# Varying an antibody Fv against a PqqD family protein

The target was a PqqD family protein from a Verrucomicrobiota bacterium.

Target sequence: MTMDSIVVAGNDQVTTDLDGETIGLQMANGIYFNLNPVGTSVWKLIQEPRKVRRIYEELINEYTVQPEVCERDLLALLQQLAEAQLVIVES

Starting Fv, with heavy (HC) and light (LC) chains each numbered sequentially: VH: EVQLVESGGGLVRPGRSLRLSCTVSGFTVSDYEMSWVRQAPGKGLEWISFIRSKLFGGTKEYAASVKGRFTISRDDSKNIAYLQMNSLKTEDTAVYYCTRHNLLEVGVLAYLYIDVWGQGTTVTVSS VL: DIQMTQSPSSLSASVGDRVTITCRTSQDISKLLAWYQQKPGKAPKLLIFDASKLQTGVPSRFSGSGSGTVFTLTISSLQPEDFAAYYCQQYRKLPWTFGQGTRLEIK

This is the structural model for those sequences.
Amino acid sequence: MTMDSIVVAGNDQVTTDLDGETIGLQMANGIYFNLNPVGTSVWKLIQEPRKVRRIYEELINEYTVQPEVCERDLLALLQQLAEAQLVIVES
Amino acid sequence: EVQLVESGGGLVRPGRSLRLSCTVSGFTVSDYEMSWVRQAPGKGLEWISFIRSKLFGGTKEYAASVKGRFTISRDDSKNIAYLQMNSLKTEDTAVYYCTRHNLLEVGVLAYLYIDVWGQGTTVTVSS
Amino acid sequence: DIQMTQSPSSLSASVGDRVTITCRTSQDISKLLAWYQQKPGKAPKLLIFDASKLQTGVPSRFSGSGSGTVFTLTISSLQPEDFAAYYCQQYRKLPWTFGQGTRLEIK
Repeated sequence: MTMDSIVVAGNDQVTTDLDGETIGLQMANGIYFNLNPVGTSVWKLIQEPRKVRRIYEELINEYTVQPEVCERDLLALLQQLAEAQLVIVES
Repeated sequence: EVQLVESGGGLVRPGRSLRLSCTVSGFTVSDYEMSWVRQAPGKGLEWISFIRSKLFGGTKEYAASVKGRFTISRDDSKNIAYLQMNSLKTEDTAVYYCTRHNLLEVGVLAYLYIDVWGQGTTVTVSS
Repeated sequence: DIQMTQSPSSLSASVGDRVTITCRTSQDISKLLAWYQQKPGKAPKLLIFDASKLQTGVPSRFSGSGSGTVFTLTISSLQPEDFAAYYCQQYRKLPWTFGQGTRLEIK
């Protein structure tokens, strides 16, 4: 997973918004997930295929965060979601 | 003071139906994932069904051994979970336990483990 | 489906002994494993979750360890009330599956 990767949310999820957070269920594996407000913004952006660098640019514009911290945390989040099959990495 | 009390077990002939009830106290049934787990005489434990909390839409899952024959449900106003068992077979003979699950969070993911068991109700299916 | 195999299937031990029960899984389940105790004629009771976390109210002589595919339950000083069957269970993915059980007899 790199800043030049293209990512999109997988298909078999049911999600609910709760107080600016996302609570979800992947139906194929029965895996639950919970995203804080920043993670919710990421999740909304990847409902269509999106380059990671574009996601990063949106987050930097929306939140007060150090650039290196944002990049590190974004890549870690997307990697965790990809490993759980909640996100598809397109080349 | 969390309690789950199963009822509705009994002796039935193959092909018939039974409905099991799980009366819950000390918590709101719709706030938790609830399962049925069974134990055949002298055998181990088998998860057979669960219903998700209201937060996750109350969706249902079944083990292959009962899918199409058993239906899990709940009545939130009465604080009761149910297992409707149709087309019963002799291999369905078991003690049926109602269970409550708790969440274990690992990063952004969450997993369900059983934290409370009922005392069980016995279903015997025989000619 | 994730297969769960316990060893031994049964054992006898004396009060005060250290007892170890092993659970092996057919797939990596990380630490997503629970241990239950079932006394004769009673419902199972949760002892340990997350492989090593002790449930509230469970005596400290019980402990769990392991990750991946091999897990152990240890009773450090066996008491008469520990006569029971013990089951491991994975909750990594559906269908949730249990080990076949280990019967512990006190001599």

All structures and outcomes here were computed rather than measured, and real binding may differ.

## HC Arg52 to Lys and Phe56 to Trp

These two CDR-H2 mutations underperformed in silico. Arg52 had hydrogen-bonded to target Tyr32 and touched Leu25, while Phe56 lay against target Ile23, Gly24 and Tyr32. The variant could not be placed reliably, so the cause stayed unclear.

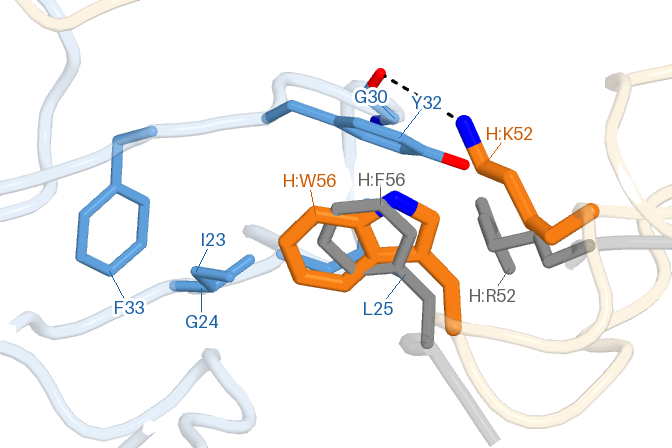
HC Arg52 to Lys and Phe56 to Trp near target Leu25 and Tyr32, with old side chains gray, new ones orange and target residues blue. These views use one predicted model apiece and draw its polar contacts as dashes; a bond that most other predictions lack is treated as absent in the text.

## HC Val108 to Ile

Isoleucine at this CDR-H3 position was disfavored by the calculation. Valine had nestled against target Leu35, Leu77 and Gln80, its backbone bonded to Asn34. No dependable pose emerged for isoleucine, whose extra carbon may have crowded the site.

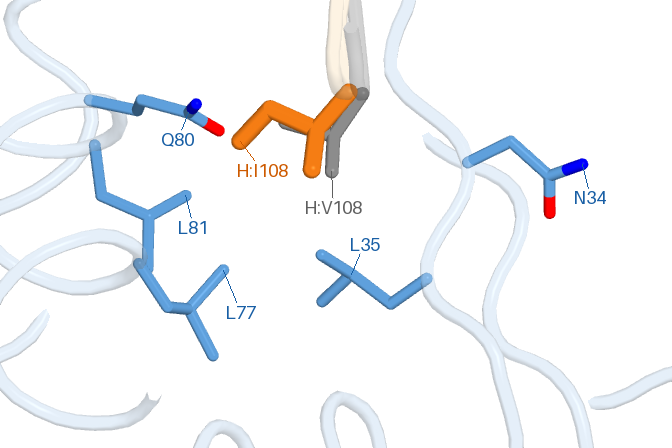
HC Val108 to Ile beside target Leu35, Leu77 and Gln80.

## HC Arg52 to Phe

With Phe52, the Fv was predicted to bind far more tightly, and it became the baseline. The ring gave up arginine's hydrogen bond but packed against target Leu25, Gly30 and Tyr32. HC Phe56 also reached target Val14 and Thr15, and HC Leu103 met Tyr32. This largely nonpolar patch probably suited a ring better than a charge.

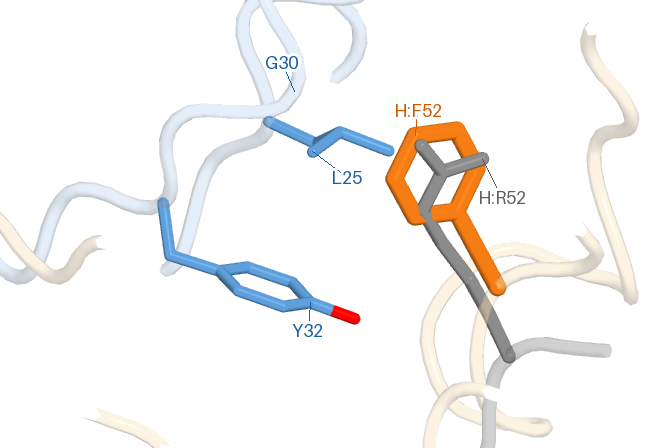
HC Arg52 to Phe among target Leu25, Gly30 and Tyr32.

## HC Glu33 to Asp and LC Leu94 to Met

The pair outperformed the baseline in silico and was carried forward. In CDR-H1, the shorter Asp33 preserved the hydrogen bond and packing with target Tyr32. In CDR-L3, Met94 touched only target Asn29, where leucine had also covered Ala28 and Gly30. These contacts did not explain the gain.

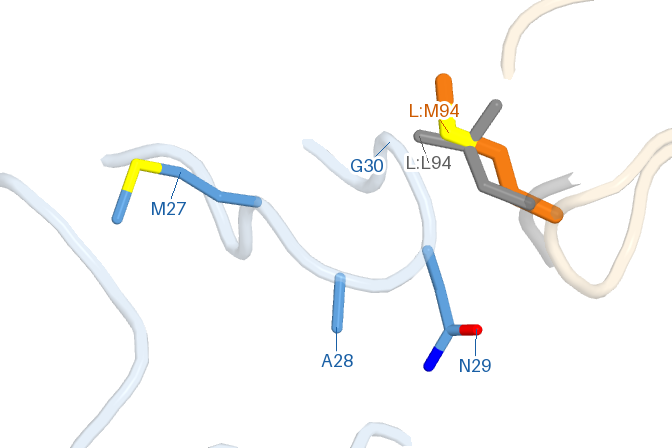
LC Leu94 to Met beside target Ala28, Asn29 and Gly30.

## HC Ser53 to Pro, HC Ala110 to Met and LC Lys93 to Gly

Together, these mutations were superior by the score and formed the next baseline. Met110 kept alanine's backbone hydrogen bond to target Tyr32 and added packing along Tyr32, Phe33 and Asn34. Pro53, like serine, only grazed the target. Gly93 shed most of lysine's contact with target Asn29, while LC Met94 gained a backbone bond there. HC Phe52 lost its packing on Tyr32, and HC Phe56 on Thr15. No single mutation could be credited.

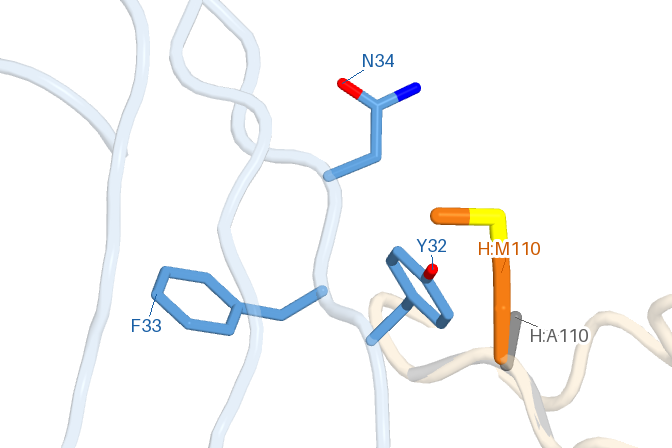
HC Ala110 to Met along target Tyr32, Phe33 and Asn34.

## HC Asp33 to Glu, Leu103 to Ile and Val108 to Thr

This variant was predicted to bind much more weakly. Glu33 kept the bond to target Tyr32, but Ile103 lost leucine's contact with that ring. Thr108 added a hydrogen bond to the target's Asn34 backbone while leaving Leu35. Reduced nonpolar packing was a plausible cause.

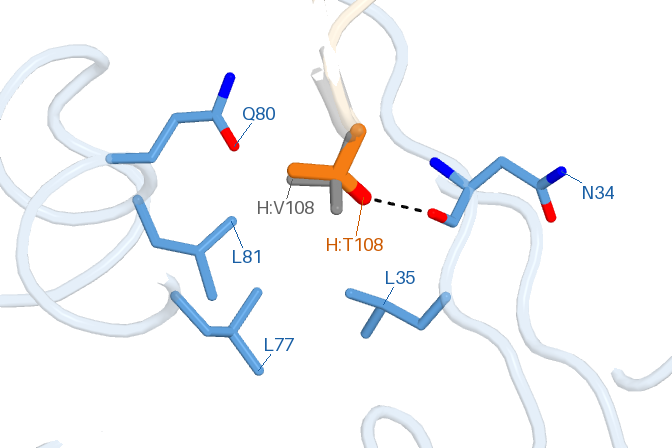
HC Val108 to Thr near target Asn34, Leu35 and Leu77.

## HC Phe52 to Asp and Gly107 to Tyr

The calculation strongly disfavored this combination. Asp52 merely brushed target Leu25 and Tyr32, replacing the ring's packing with a charge. Tyr107 skimmed target Asn36, as glycine had skimmed Gln80. The pose shifted, and HC Val108 lost its hold on Gln80. Either mutation could have been responsible.

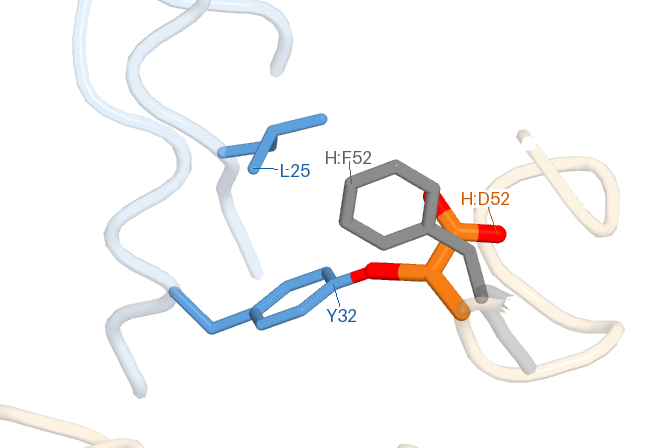
HC Phe52 to Asp near target Leu25 and Tyr32, with the earlier binder superimposed on the new pose.

## HC Phe52 to Asn and Phe56 to Ala

Replacing both rings was predicted to be harmful. Asn52 hydrogen-bonded to target Tyr32 but stopped packing on Leu25 and Gly30. Ala56 hardly reached the surface phenylalanine had covered. Neighboring binder residues picked up Leu25 and Gly30, apparently without making up the loss.

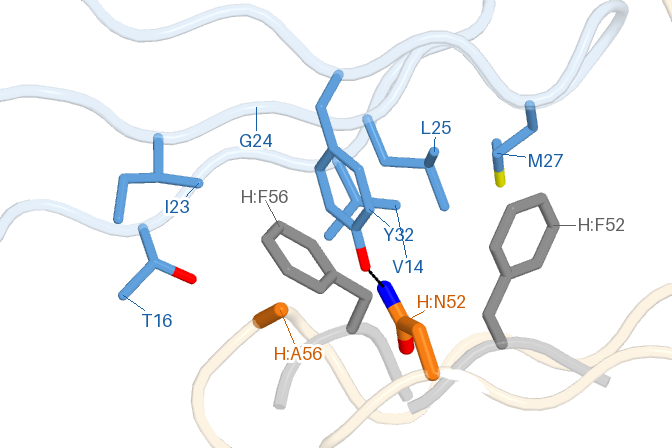
HC Phe52 to Asn and Phe56 to Ala near target Ile23, Leu25 and Tyr32.

## HC Leu109 to Phe

Phe109 was inferior by the score. It retained leucine's contacts with target Ile31 and Ala84 and added Phe33, Gln80 and Leu86. However, HC Val108 lost target Leu77 and its hydrogen bond to Gln80, and LC Arg92 lost its bond to the Glu83 backbone. The larger ring seemed to gain contacts at other residues' expense.

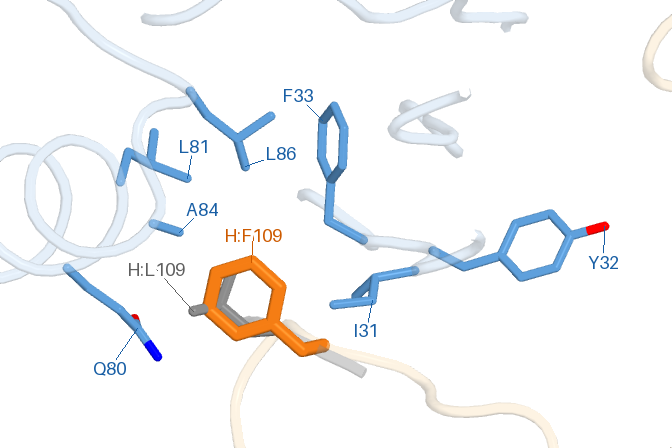
HC Leu109 to Phe among target Ile31, Phe33 and Ala84.

## HC Phe52 to Asp, Tyr111 to Arg and Leu112 to Gly

This trio underperformed badly in silico and yielded no trustworthy pose. The original side chains had packed on target Leu25 and Gly30, Ile31, and Tyr32, respectively. Two charges and a glycine probably stripped away too much hydrophobic surface.

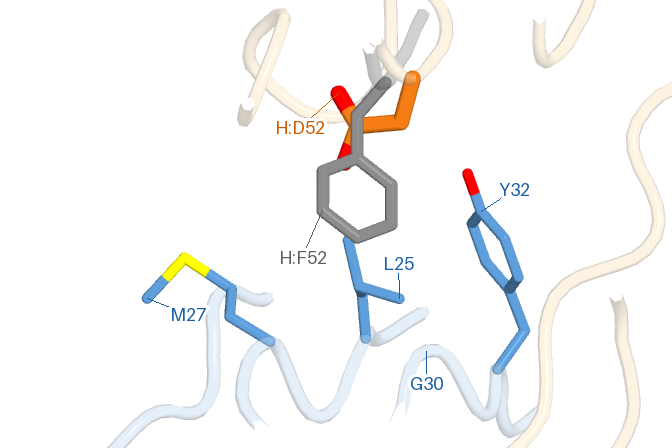
HC Phe52 to Asp near target Leu25 and Gly30, with the variant superimposed on the earlier pose.

## HC Leu103 to Tyr and Leu112 to Tyr

Two tyrosines in CDR-H3 were far inferior by the score. Both leucines had rested on target Tyr32, but only Tyr112 still did. HC Phe52 traded target Gly30 for Tyr32, and HC Val108 stopped packing on Gln80. The rings may have been too bulky for this space.

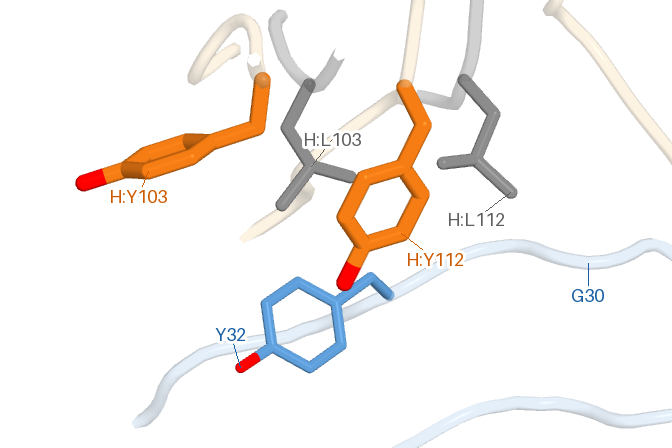
HC Leu103 to Tyr and Leu112 to Tyr around target Tyr32.

## HC Pro53 to Val and Phe56 to Met

These mutations were predicted to be harmless but offered no gain, so the baseline stayed. Val53 remained peripheral. Met56 matched phenylalanine's contacts with target Val14, Ile23, Gly24, Leu25 and Tyr32, suggesting that aromaticity was dispensable here.

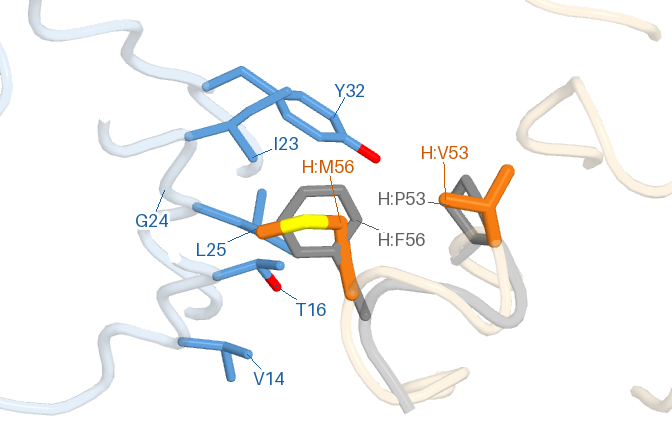
HC Pro53 to Val and Phe56 to Met near target Ile23, Leu25 and Tyr32.

## HC Phe56 to Val

Val56 was about level with the baseline by the score and was not kept. The smaller side chain packed only on target Leu25 and Tyr32. A new hydrogen bond from the HC Leu55 backbone to target Thr16 may have compensated.

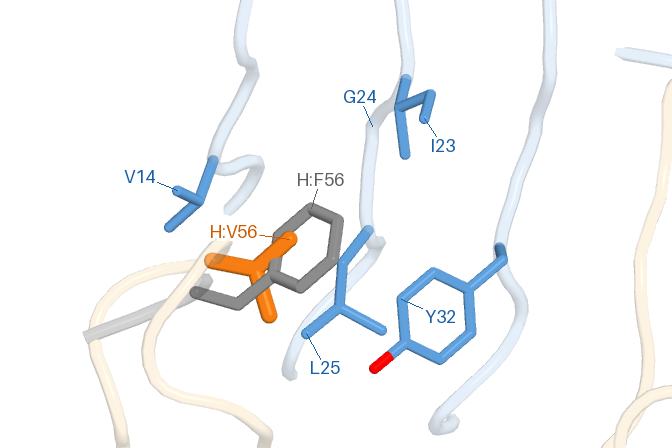
HC Phe56 to Val beside target Leu25 and Tyr32.

## HC Ser30 to Gly, Asn102 to Thr and Met110 to Leu

The calculation was indifferent to this set, and the baseline stood. Positions 30 and 102 had no stable target contact before or after. Leu110 lost methionine's packing on target Asn34 but held Tyr32, Phe33 and the backbone bond, which apparently sufficed.

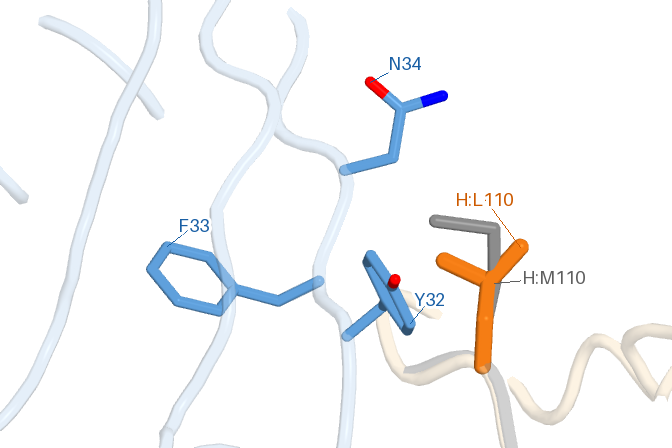
HC Met110 to Leu along target Tyr32, Phe33 and Asn34.

## HC Phe56 to Ile and LC Gly93 to Ser

Predicted binding barely changed with this pair, which was not adopted. Ile56, another hydrophobic substitute, covered phenylalanine's patch plus target Thr15. Ser93, like glycine, scarcely met target Asn29.

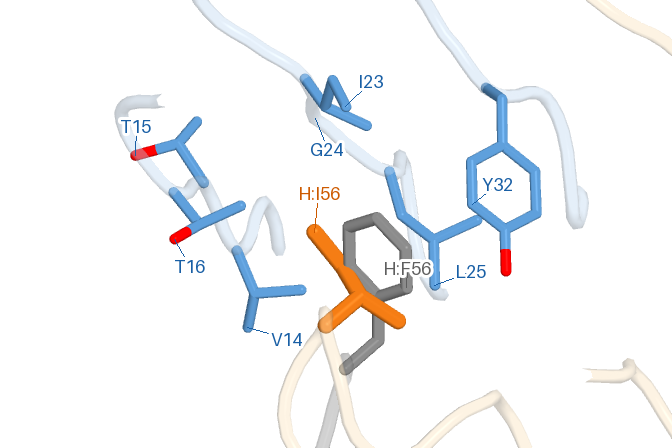
HC Phe56 to Ile near target Val14, Thr15 and Ile23.

## HC Phe56 to Ile and Leu109 to Phe

This variant was predicted to bind more weakly. Both side chains widened their contacts, but HC Val108 again lost target Leu77 and its bond to Gln80. Since Ile56 had just been tolerated and Phe109 had underperformed alone, Phe109 was the likelier cause.

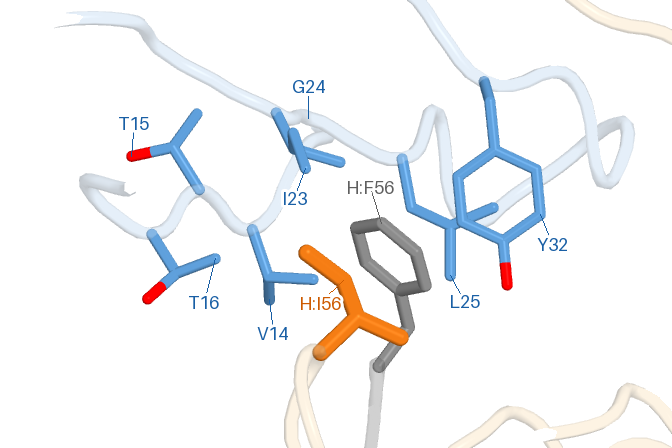
HC Phe56 to Ile near target Thr15, Thr16 and Ile23.

## HC Val108 to Asn and LC Gly93 to Thr

The two polar substitutions underperformed in silico. Asn108 added a hydrogen bond to the target's Asn34 backbone, and Thr93 formed one with target Asn29. Yet Asn108 lost valine's packing on Leu35 and Gln80. As with Thr108, extra hydrogen bonding seemed a poor exchange for nonpolar contact.

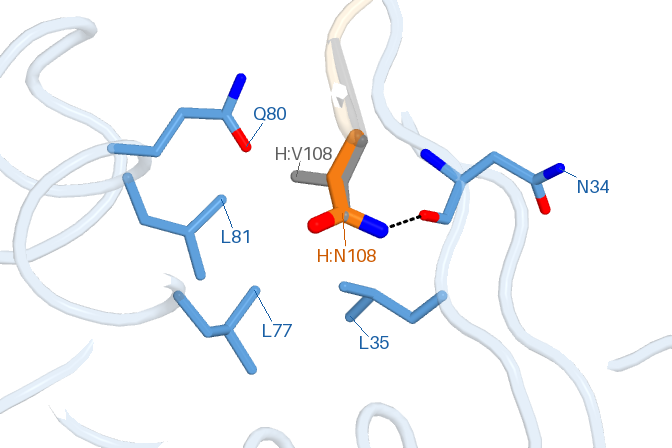
HC Val108 to Asn near target Asn34, Leu35 and Gln80.

## HC Val106 to Pro and LC Gly93 to Ser

This pairing was strongly disfavored by the calculation. Valine had only grazed target Gln80, and proline made no lasting contact. Elsewhere, HC Leu103 left target Tyr32, and HC Val108 lost Leu77 and its Gln80 bond. Ser93 remained marginal and had been tolerated earlier, so proline probably distorted CDR-H3.

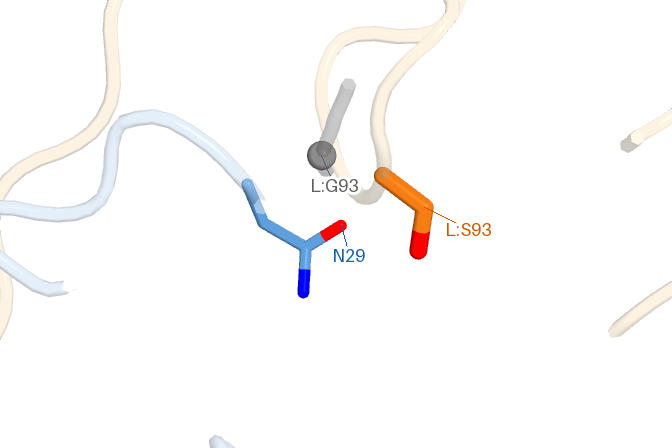
LC Gly93 to Ser beside target Asn29.

## The final design and what the target wants

The best design carried HC Asp33, Phe52, Pro53 and Met110, with LC Gly93 and Met94. It had a confidently modelled interface and far outperformed the starting Fv in silico.

Final sequence: VH: EVQLVESGGGLVRPGRSLRLSCTVSGFTVSDYDMSWVRQAPGKGLEWISFIFPKLFGGTKEYAASVKGRFTISRDDSKNIAYLQMNSLKTEDTAVYYCTRHNLLEVGVLMYLYIDVWGQGTTVTVSS VL: DIQMTQSPSSLSASVGDRVTITCRTSQDISKLLAWYQQKPGKAPKLLIFDASKLQTGVPSRFSGSGSGTVFTLTISSLQPEDFAAYYCQQYRGMPWTFGQGTRLEIK

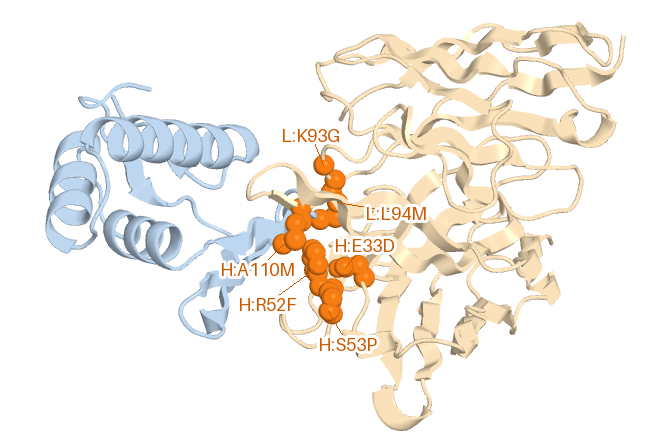
The final complex, with the target pale blue, the binder pale orange and side chains that differ from the start as orange spheres.

The predictions favored hydrophobic packing around the target strand from Gly30 to Leu35, anchored by backbone hydrogen bonds from HC Val108 and Met110. Target Tyr32 was the hub, bonded to HC Asp33 and surrounded by HC Phe56, Leu103, Met110 and Leu112. At the edges, HC Tyr111 covered target Ile31, LC Met94 held Asn29 and LC Arg92 bonded to Glu83.

Phenylalanine at HC 52, against target Leu25 and Gly30, gave the clearest predicted gain. HC 56 accepted Phe, Met, Ile or Val, and HC 110 accepted Met or Leu. Near the target helix bearing Leu77, Gln80 and Ala84, size seemed stricter: valine was preferred at HC 108 and leucine at HC 109.

The calculations argued against enlarging those two residues. On the less direct evidence of combined mutations, they also disfavored polar replacements at HC 52 and 108, replacing the HC 103 and 112 leucines, and proline at HC 106.